Minibinder variants against a Butyrivibrio sporulation protein A homolog

The target is the Stage 0 sporulation protein A homolog from Butyrivibrio.

Target sequence: MNIIIAFAKPKDLQNFKSILSRGGFDSVSTVSSGMQALSAMEDLGSGVIICGYRLNDMLYSELLTDLPPYFKMLLIASASHVPTETDADNFMFLQAPLKTDELYSTLNLMLEGVQNLRKKAKQRRLNRSDADKKTIDKAKALLMERHHMSEPEAHKYLQRCAMDSGTNMVETAEMIISLNNI

Starting binder sequence: MTPRKRRLLEIVRAHLAGRLARYNARQGRPSPRAASLVNLAEEVFELLLRSGDPDPDEFIAALDEYFDRWEARQ

Here is the predicted structure of the unmutated complex.
């Protein structure tokens, strides 16, 4: 799971990279600007960005507005920069100075949250694909039972109907189910 | 095809053509997708004619229910 460390000062980048390495986090990138962070998140696809209050080119709040769907932000900042918005599902704050165990616990929680988002999205895609297959199979069963087609004949009929009418297999199957159940 | 079954097919085709024309008028332009579904509904009725003697009124009722649901999703 990918982690991006985003701080304006090179010292902070080196410090957090060292802390995360000791915690067993191996996929760690460092950036110093919000634009670099956005580019890195696009390339990596999913993960957690750990950032400071201000980057070279923007505030954390500007970056948070453009945060990709499979990234979560962990803001690390001093007491003078405590954020007023704490309600977002994709955002957490830790006040500096912090303990490394607190950082590790928070980061692990956030990474698990990203993984769960990805699992839910994958399962939603699989459920839709399964529903489409069931619809097509039901239409074939109707064609086989009521119109005395073999399974290959029913399949070819659906394909030809979809092609000739300019629809797709699922839509063709739905029409057949609706109009043959009368 | 018997003359009777041809007459039934013409009834269904006329109904679908009227429905498509009213839908396109409401949209302000021809809908290729609606036309595709009309063509498919015609093919399904032809299948029913080949294997039986379908009641055109029952088919039209099912067809209208299908297209009402489809139009609601557009």
């Amino acid at each position: 799971m990918n982690i991006i460390i985003a701080f304006a000062k090179p010292k902070d980048l080196q410090n957090f990279k060292s802390i995360l390495s000791r915690g067993g986090f191996d996929s760690v990138s460092t950036v110093s600007s919000g634009m670099q962070a956005l580019s890195a998140m696009e390339d990596l696809g999913s993960g957690v960005i750990i950032c400071g209050y201000r980057l070279n080119d923007m505030l954390y709040s500007e970056l948070l507005t453009d945060l990709p769907p499979y990234f979560k932000m962990l803001l690390i900042a001093s007491a003078s920069h405590v954020p007023t918005e704490t309600d977002a599902d994709n955002f957490m704050f830790l006040q500096a100075p912090l303990k490394t165990d607190e950082l590790y616990s928070t980061l692990n929680l956030m990474l698990e949250g990203v993984q769960n988002l990805r699992k839910k999205a994958k399962q939603r895609r699989l459920n839709r694909s399964d529903a489409d297959k069931k619809t097509i199979d039901k239409a074939k069963a109707l064609l086989m039972e009521r119109h005395h087609m073999s399974e290959p004949e029913a399949h070819k009929y659906l394909q030809r109907c979809a092609m000739d009418s300019g629809t797709n297999m699922v839509e063709t199957a739905e029409m057949i189910i609706s109009l043959n159940n009368i | 095809m018997t003359p009777r079954k041809r007459r039934l097919l013409e009834i269904v085709r006329a109904h679908l053509a009227g429905r498509l024309a009213r839908y396109n008028a409401r949209q302000g332009r021809p809908s290729p997708r609606a036309a595709s579904l009309v063509n498919l509904a015609e093919e399904v009725f032809e299948l029913l004619l080949r294997s039986g003697d379908p009641d055109p009124d029952e088919f039209i009722a099912a067809l209208d229910e299908y297209f009402d649901r489809w139009e609601a999703r557009q």

All structures and outcomes here are computed predictions, and none is a lab measurement.

1. Q: Binder N39 rests on target S165, and binder L48 grazes target H147, L179 and N180. True or false: N39→K with L48→V changes predicted binding very little. A: False; predicted binding improves, and this becomes the working design. Both new residues keep the old contacts, while binder L40 gains packing on target T167 and binder S51 on target H147. The helix may settle more closely, though neither replacement can be credited alone.

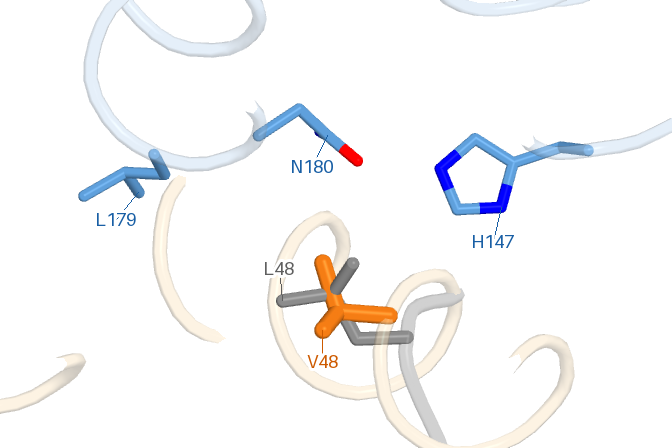
L48→V beside target H147, L179 and N180, with the old side chain gray, the new one orange and target residues blue. In every panel, a dashed line is a polar contact in that particular model; some don't hold up in repeat predictions, and the text doesn't count them.

2. Q: Binder R33 forms a salt bridge with target E171, while binder L37 and A62 only brush the target. What affinity change is expected from R33→V, L37→R and A62→Q? A: None to speak of, so the working design stays. V33 loses the bridge, R37 takes it over, and Q62 lies against target L179 and I182. An arginine one helical turn along probably compensates for the one removed.

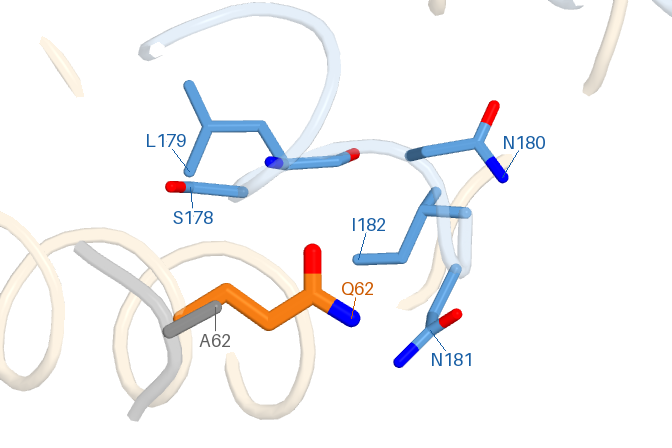
A62→Q beside target S178, L179 and I182.

3. Q: Binder K39 touches target S165, and binder L40 nestles among target S165, T167, T172 and M175. Does K39→S with L40→E reduce predicted affinity? A: Yes, sharply, and both are dropped. The variant cannot be placed reliably on the target, so its contacts are unknown. A likely cause is the cost of burying a charged carboxylate where leucine fits.

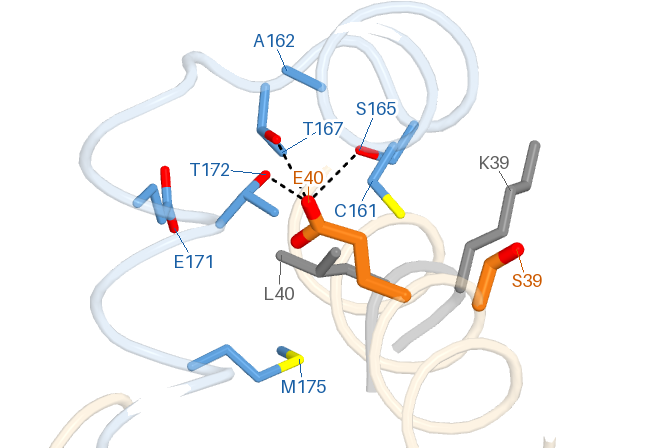
L40→E and K39→S with target S165, T167, T172 and M175.

4. Q: Binder A41 sits against target M175, while binder L37 and V48 make only glancing contact. True or false: L37→N, A41→M and V48→N change predicted binding very little. A: False; predicted binding deteriorates greatly, and the working design stands. N48 meets target H147 and binder E43 pairs with target R160, but N37 and M41 hold no lasting contact, and binder L40 leaves target T167 and T172. Methionine may be too bulky at 41, though the asparagines could also contribute.

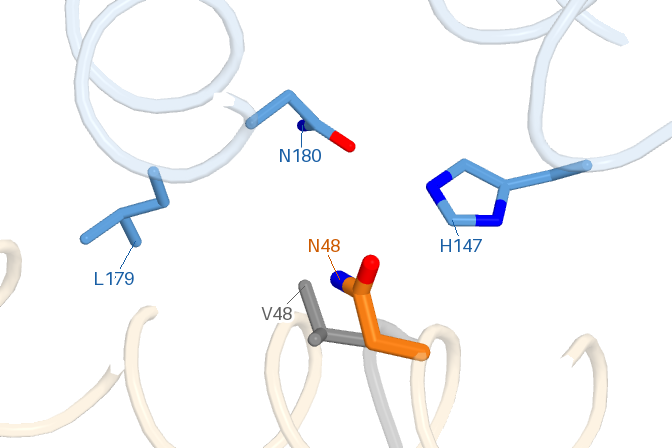
V48→N beside target H147, L179 and N180.

5. Q: Binder S51 hydrogen-bonds to target H147, and binder A62 skims target S178, L179 and I182. What affinity change is expected from S51→H with A62→F? A: A large decrease, so neither is kept. H51 retains the hydrogen bond, F62 packs against alanine's neighbors, and binder V44 reaches target M175. These contacts do not explain the loss.

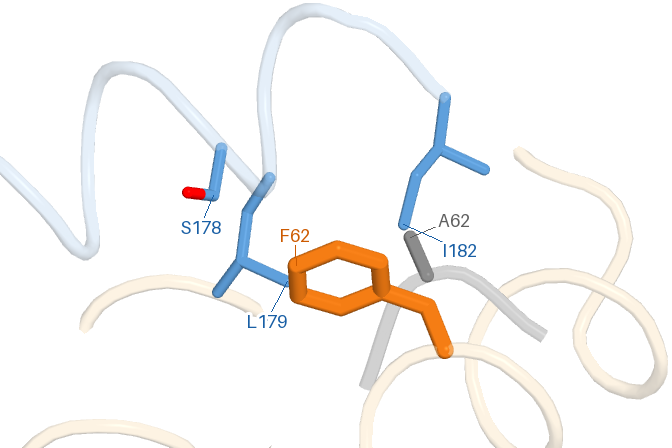
A62→F beside target S178, L179 and I182.

6. Q: Binder E58 leans on target I182, and binder F67 grazes target M175. Does E58→L with F67→G reduce predicted affinity? A: Yes, it seems to fall, and the pair is set aside. L58 hardly reaches target I182, and G67 has no stable contact. Besides the lost packing, flexible glycine may destabilize the binder's third helix.

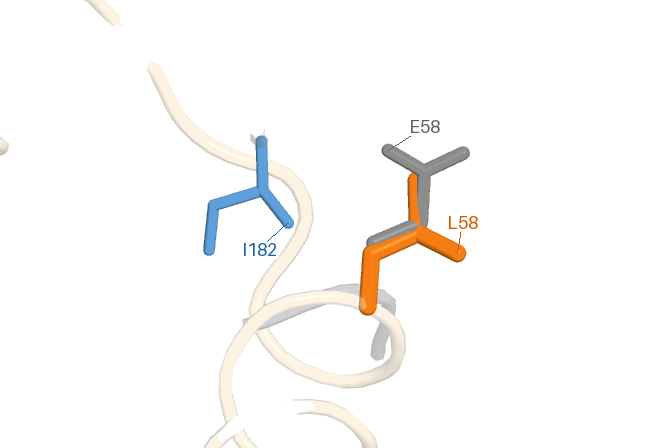
E58→L beside target I182.

7. Q: Binder V48 lightly touches target H147, L179 and N180, and binder S51 hydrogen-bonds to that histidine. True or false: V48→Y with S51→D changes predicted binding very little. A: False; predicted binding improves, and both enter the working design. Y48 spreads across target R146, H147 and I182 and hydrogen-bonds to the backbone of target L179. D51 keeps the histidine bond, while binder V44 loses target I176. The gain could reflect tyrosine's reach, aspartate's strength as a hydrogen-bond acceptor, or both.

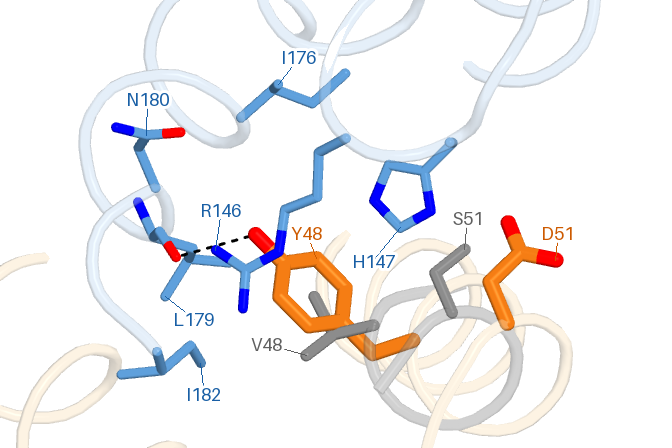
V48→Y and S51→D with target R146, H147, L179 and I182.

8. Q: Binder L8, in the first helix, has no regular target contact, while Y48 and D51 both engage target H147. What affinity change is expected from L8→K, Y48→L and D51→H? A: A large decrease, and none is kept. K8 stays out of contact, L48 only brushes the target, and H51 touches target H147 without a hydrogen bond. Binder L47 also loses target M149. Histidine at 51 is suspect because step 5 shares it, though lysine at 8 might disturb the fold.

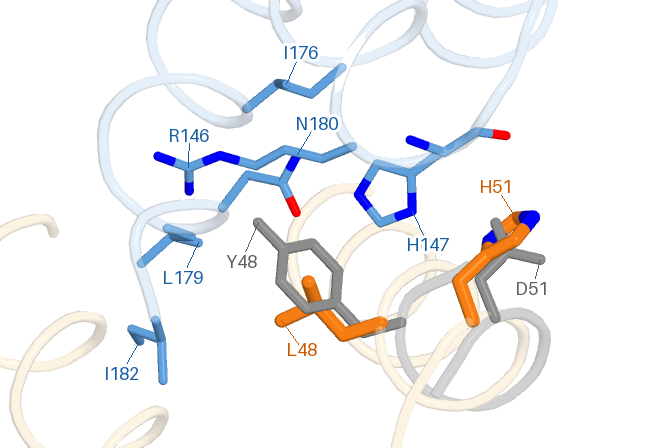
Y48→L and D51→H with target R146, H147, L179 and I182.

9. Q: Binder Y48 covers target R146, H147 and I182, and binder F59 rests on target L179 and I182. Does Y48→L with F59→A reduce predicted affinity? A: No, it seems steady, and the working design is unchanged. A59 makes little contact, but L48 now packs against target L179 and I182. Binder V44 gains target M175 and I176, and binder L37 gains target E171. This repacking may offset the missing aromatic rings.

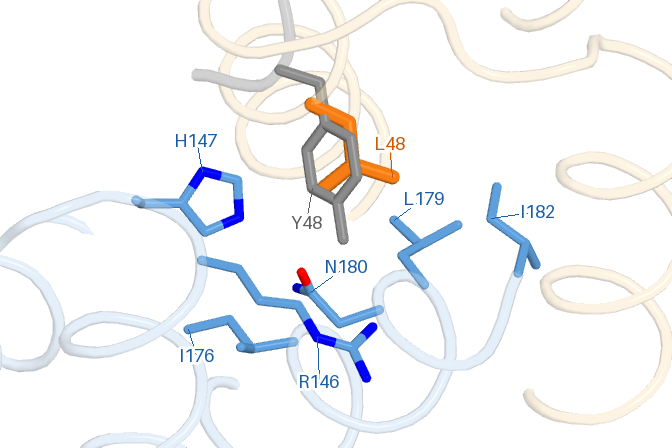
Y48→L beside target R146, H147, L179 and I182.

10. Q: Binder R50 skims target H147 and M149, and binder Y66 lies on target M175 and S178. True or false: R50→M with Y66→Q changes predicted binding very little. A: False; predicted binding deteriorates, and both are dropped. M50 makes no lasting contact, and Q66 keeps only target S178. Target M175 also loses binder A41, although it gains binder V44. Glutamine probably covers this methionine less well than an aromatic ring does, but losing R50 may matter too.

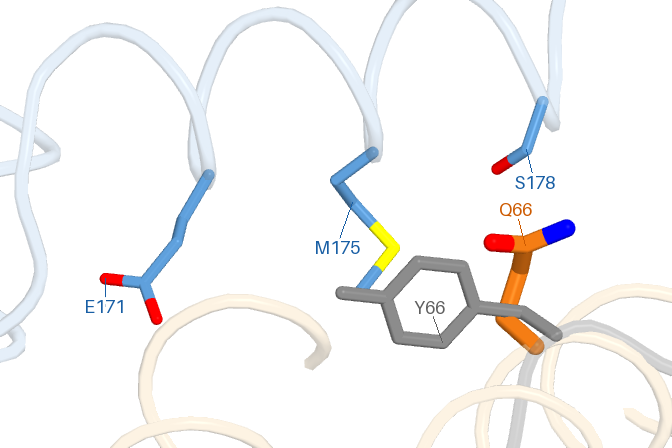
Y66→Q beside target E171, M175 and S178.

11. Q: Binder L47 fits among target H147, M149 and Y157, and binder Y48 bonds to the backbone of target L179. What affinity change is expected from L47→M with Y48→L? A: A decrease, so the working design stays. M47 trades target M149 for L143, and L48 makes only faint contact. Since step 9 tolerates Y48→L, branched leucine may fit better at 47, although that step also removes F59.

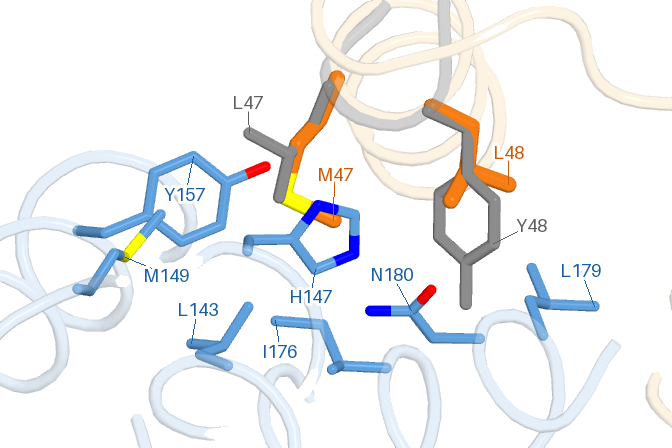
L47→M and Y48→L with target L143, H147, M149, Y157 and L179.

12. Q: Binder L63 packs against target L179, while binder L37 and R50 just reach the target. Do L37→R, R50→N and L63→Y reduce predicted affinity? A: Yes, it seems to decrease, and none is carried forward. R37 bridges to target E171 and touches M175, N50 loses contact, and Y63 only grazes target M175 and L179. Binder L40 exchanges target T167 for C161. Step 2 tolerates R37, albeit without R33, so 63 or 50 is the likelier source of the loss.

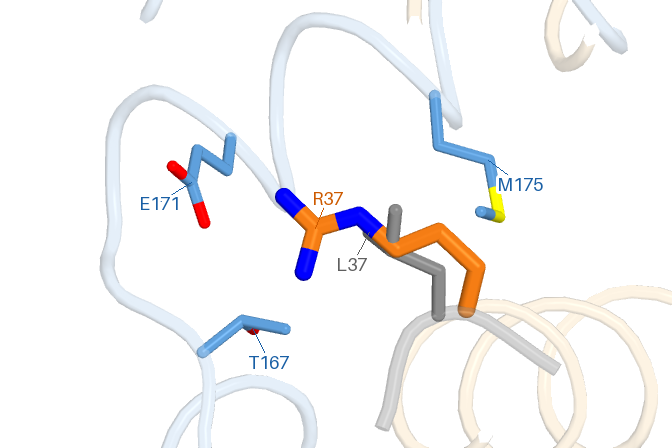
L37→R beside target T167, E171 and M175.

13. Q: Binder E43 lies near target D164, also negatively charged, and binder Y48 and F59 both engage target L179 and I182. True or false: E43→L, Y48→V and F59→A change predicted binding very little. A: False; predicted binding improves, and all three join the working design. L43 packs against target D164 and V48 against target L179, while A59 makes little contact. Binder L37 and L40 gain target E171, and binder V44 gains target M175. Relief of charge repulsion is a plausible cause, since similar replacements at 48 and 59 are neutral in step 9.

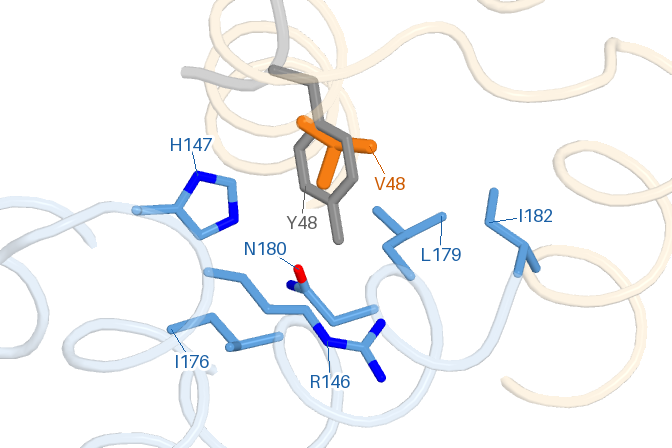
Y48→V beside target R146, H147, L179 and I182.

14. Q: Binder L37 touches target E171, binder K39 touches target S165, and binder L47 sits among target H147, M149 and Y157. What affinity change is expected from L37→K, K39→H and L47→S? A: A decrease, and the working design holds. K37 forms a salt bridge with target E171, H39 bonds to the backbone of target D164, and S47 bonds to target Y157. However, S47 misses target H147 and M149, and binder V48, Y66 and F67 lose contacts. The new polar bonds probably cannot make up for the lost nonpolar packing.

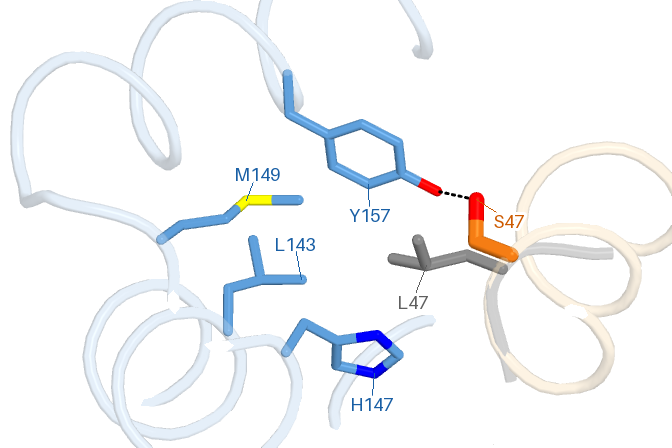
L47→S beside target L143, H147, M149 and Y157.

15. Q: Binder K39 rests on target S165, and binder V48 on target L179. Does K39→R with V48→Q reduce predicted affinity? A: No, it seems steady, and the working design stays. R39 keeps lysine's contact, while Q48 bonds to the backbone of target L179 and reaches I182. Binder F45 also meets target I182, and binder R69 bonds to target S178. The added hydrogen bonds may only repay the cost of displacing water.

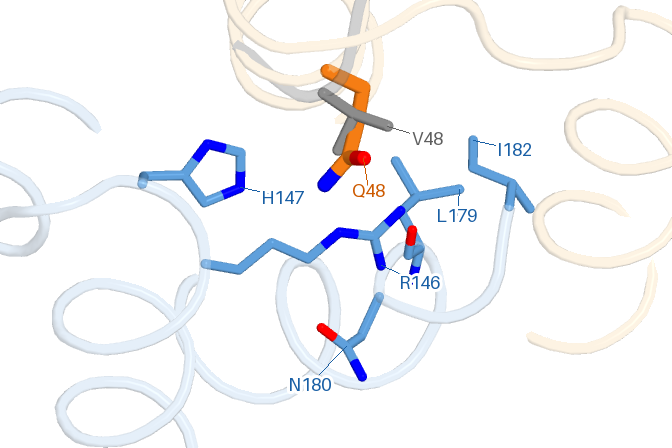
V48→Q beside target H147, L179 and I182.

16. Q: Binder F45 lies against target L179, and binder F67 against target M175. True or false: F45→W with F67→D changes predicted binding very little. A: True, and neither is adopted. W45 keeps target L179, and D67 loses target M175, which binder L63 now touches. That contact may compensate, suggesting that a ring at 67 is dispensable.

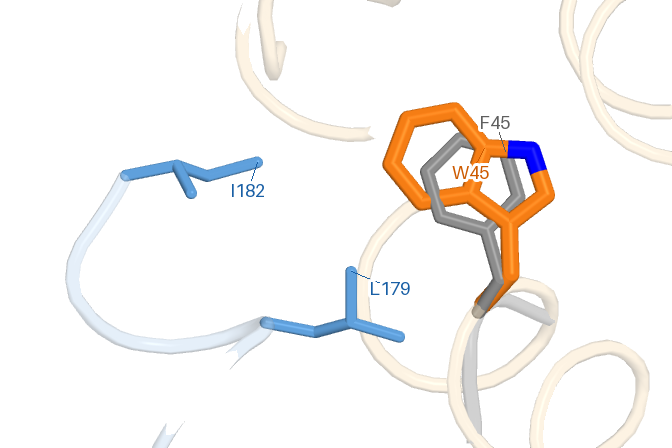
F45→W beside target L179 and I182.

The best design overall is the working design from step 13. It carries N39→K, E43→L, L48→V, S51→D and F59→A, and is predicted to bind far better than the start, with a confidently modelled interface.

Final binder sequence: MTPRKRRLLEIVRAHLAGRLARYNARQGRPSPRAASLVKLAELVFELVLRDGDPDPDEAIAALDEYFDRWEARQ

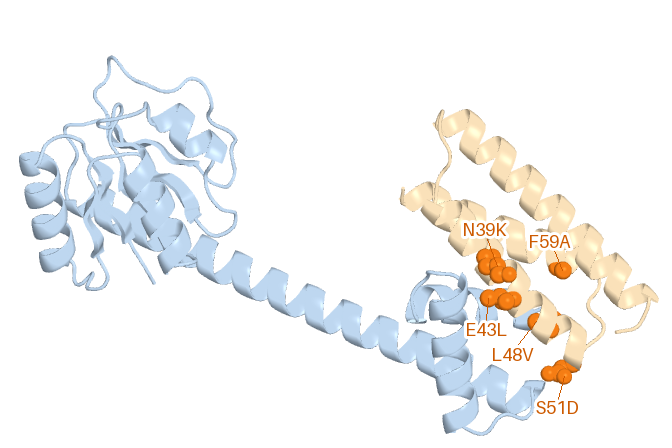
The whole final complex, with the target pale blue, the binder pale orange and side chains that differ from the start as orange spheres.

The predictions favor a nonpolar face on the binder's second helix: leucine at 40 against target T167, T172 and M175, small alanine at 41, valine at 44 against target M175, I176 and L179, and leucine at 47 among target H147, M149 and Y157. On the third helix, they favor leucine at 63 against target L179 and tyrosine at 66 over target M175.

Around this core, they favor an arginine within reach of target E171, uncharged leucine at 43 beside target D164, and aspartate or serine at 51 to hydrogen-bond with target H147. Binder position 48 accepts varied side chains, and 59 need not be aromatic.

Because the replacements come in groups, these preferences are inferences. The predictions argue against a charge at binder position 40, bulk at 41, an acid at 43, serine or methionine at 47, histidine at 51 and glycine at 67, and against giving up nonpolar packing for extra polar bonds.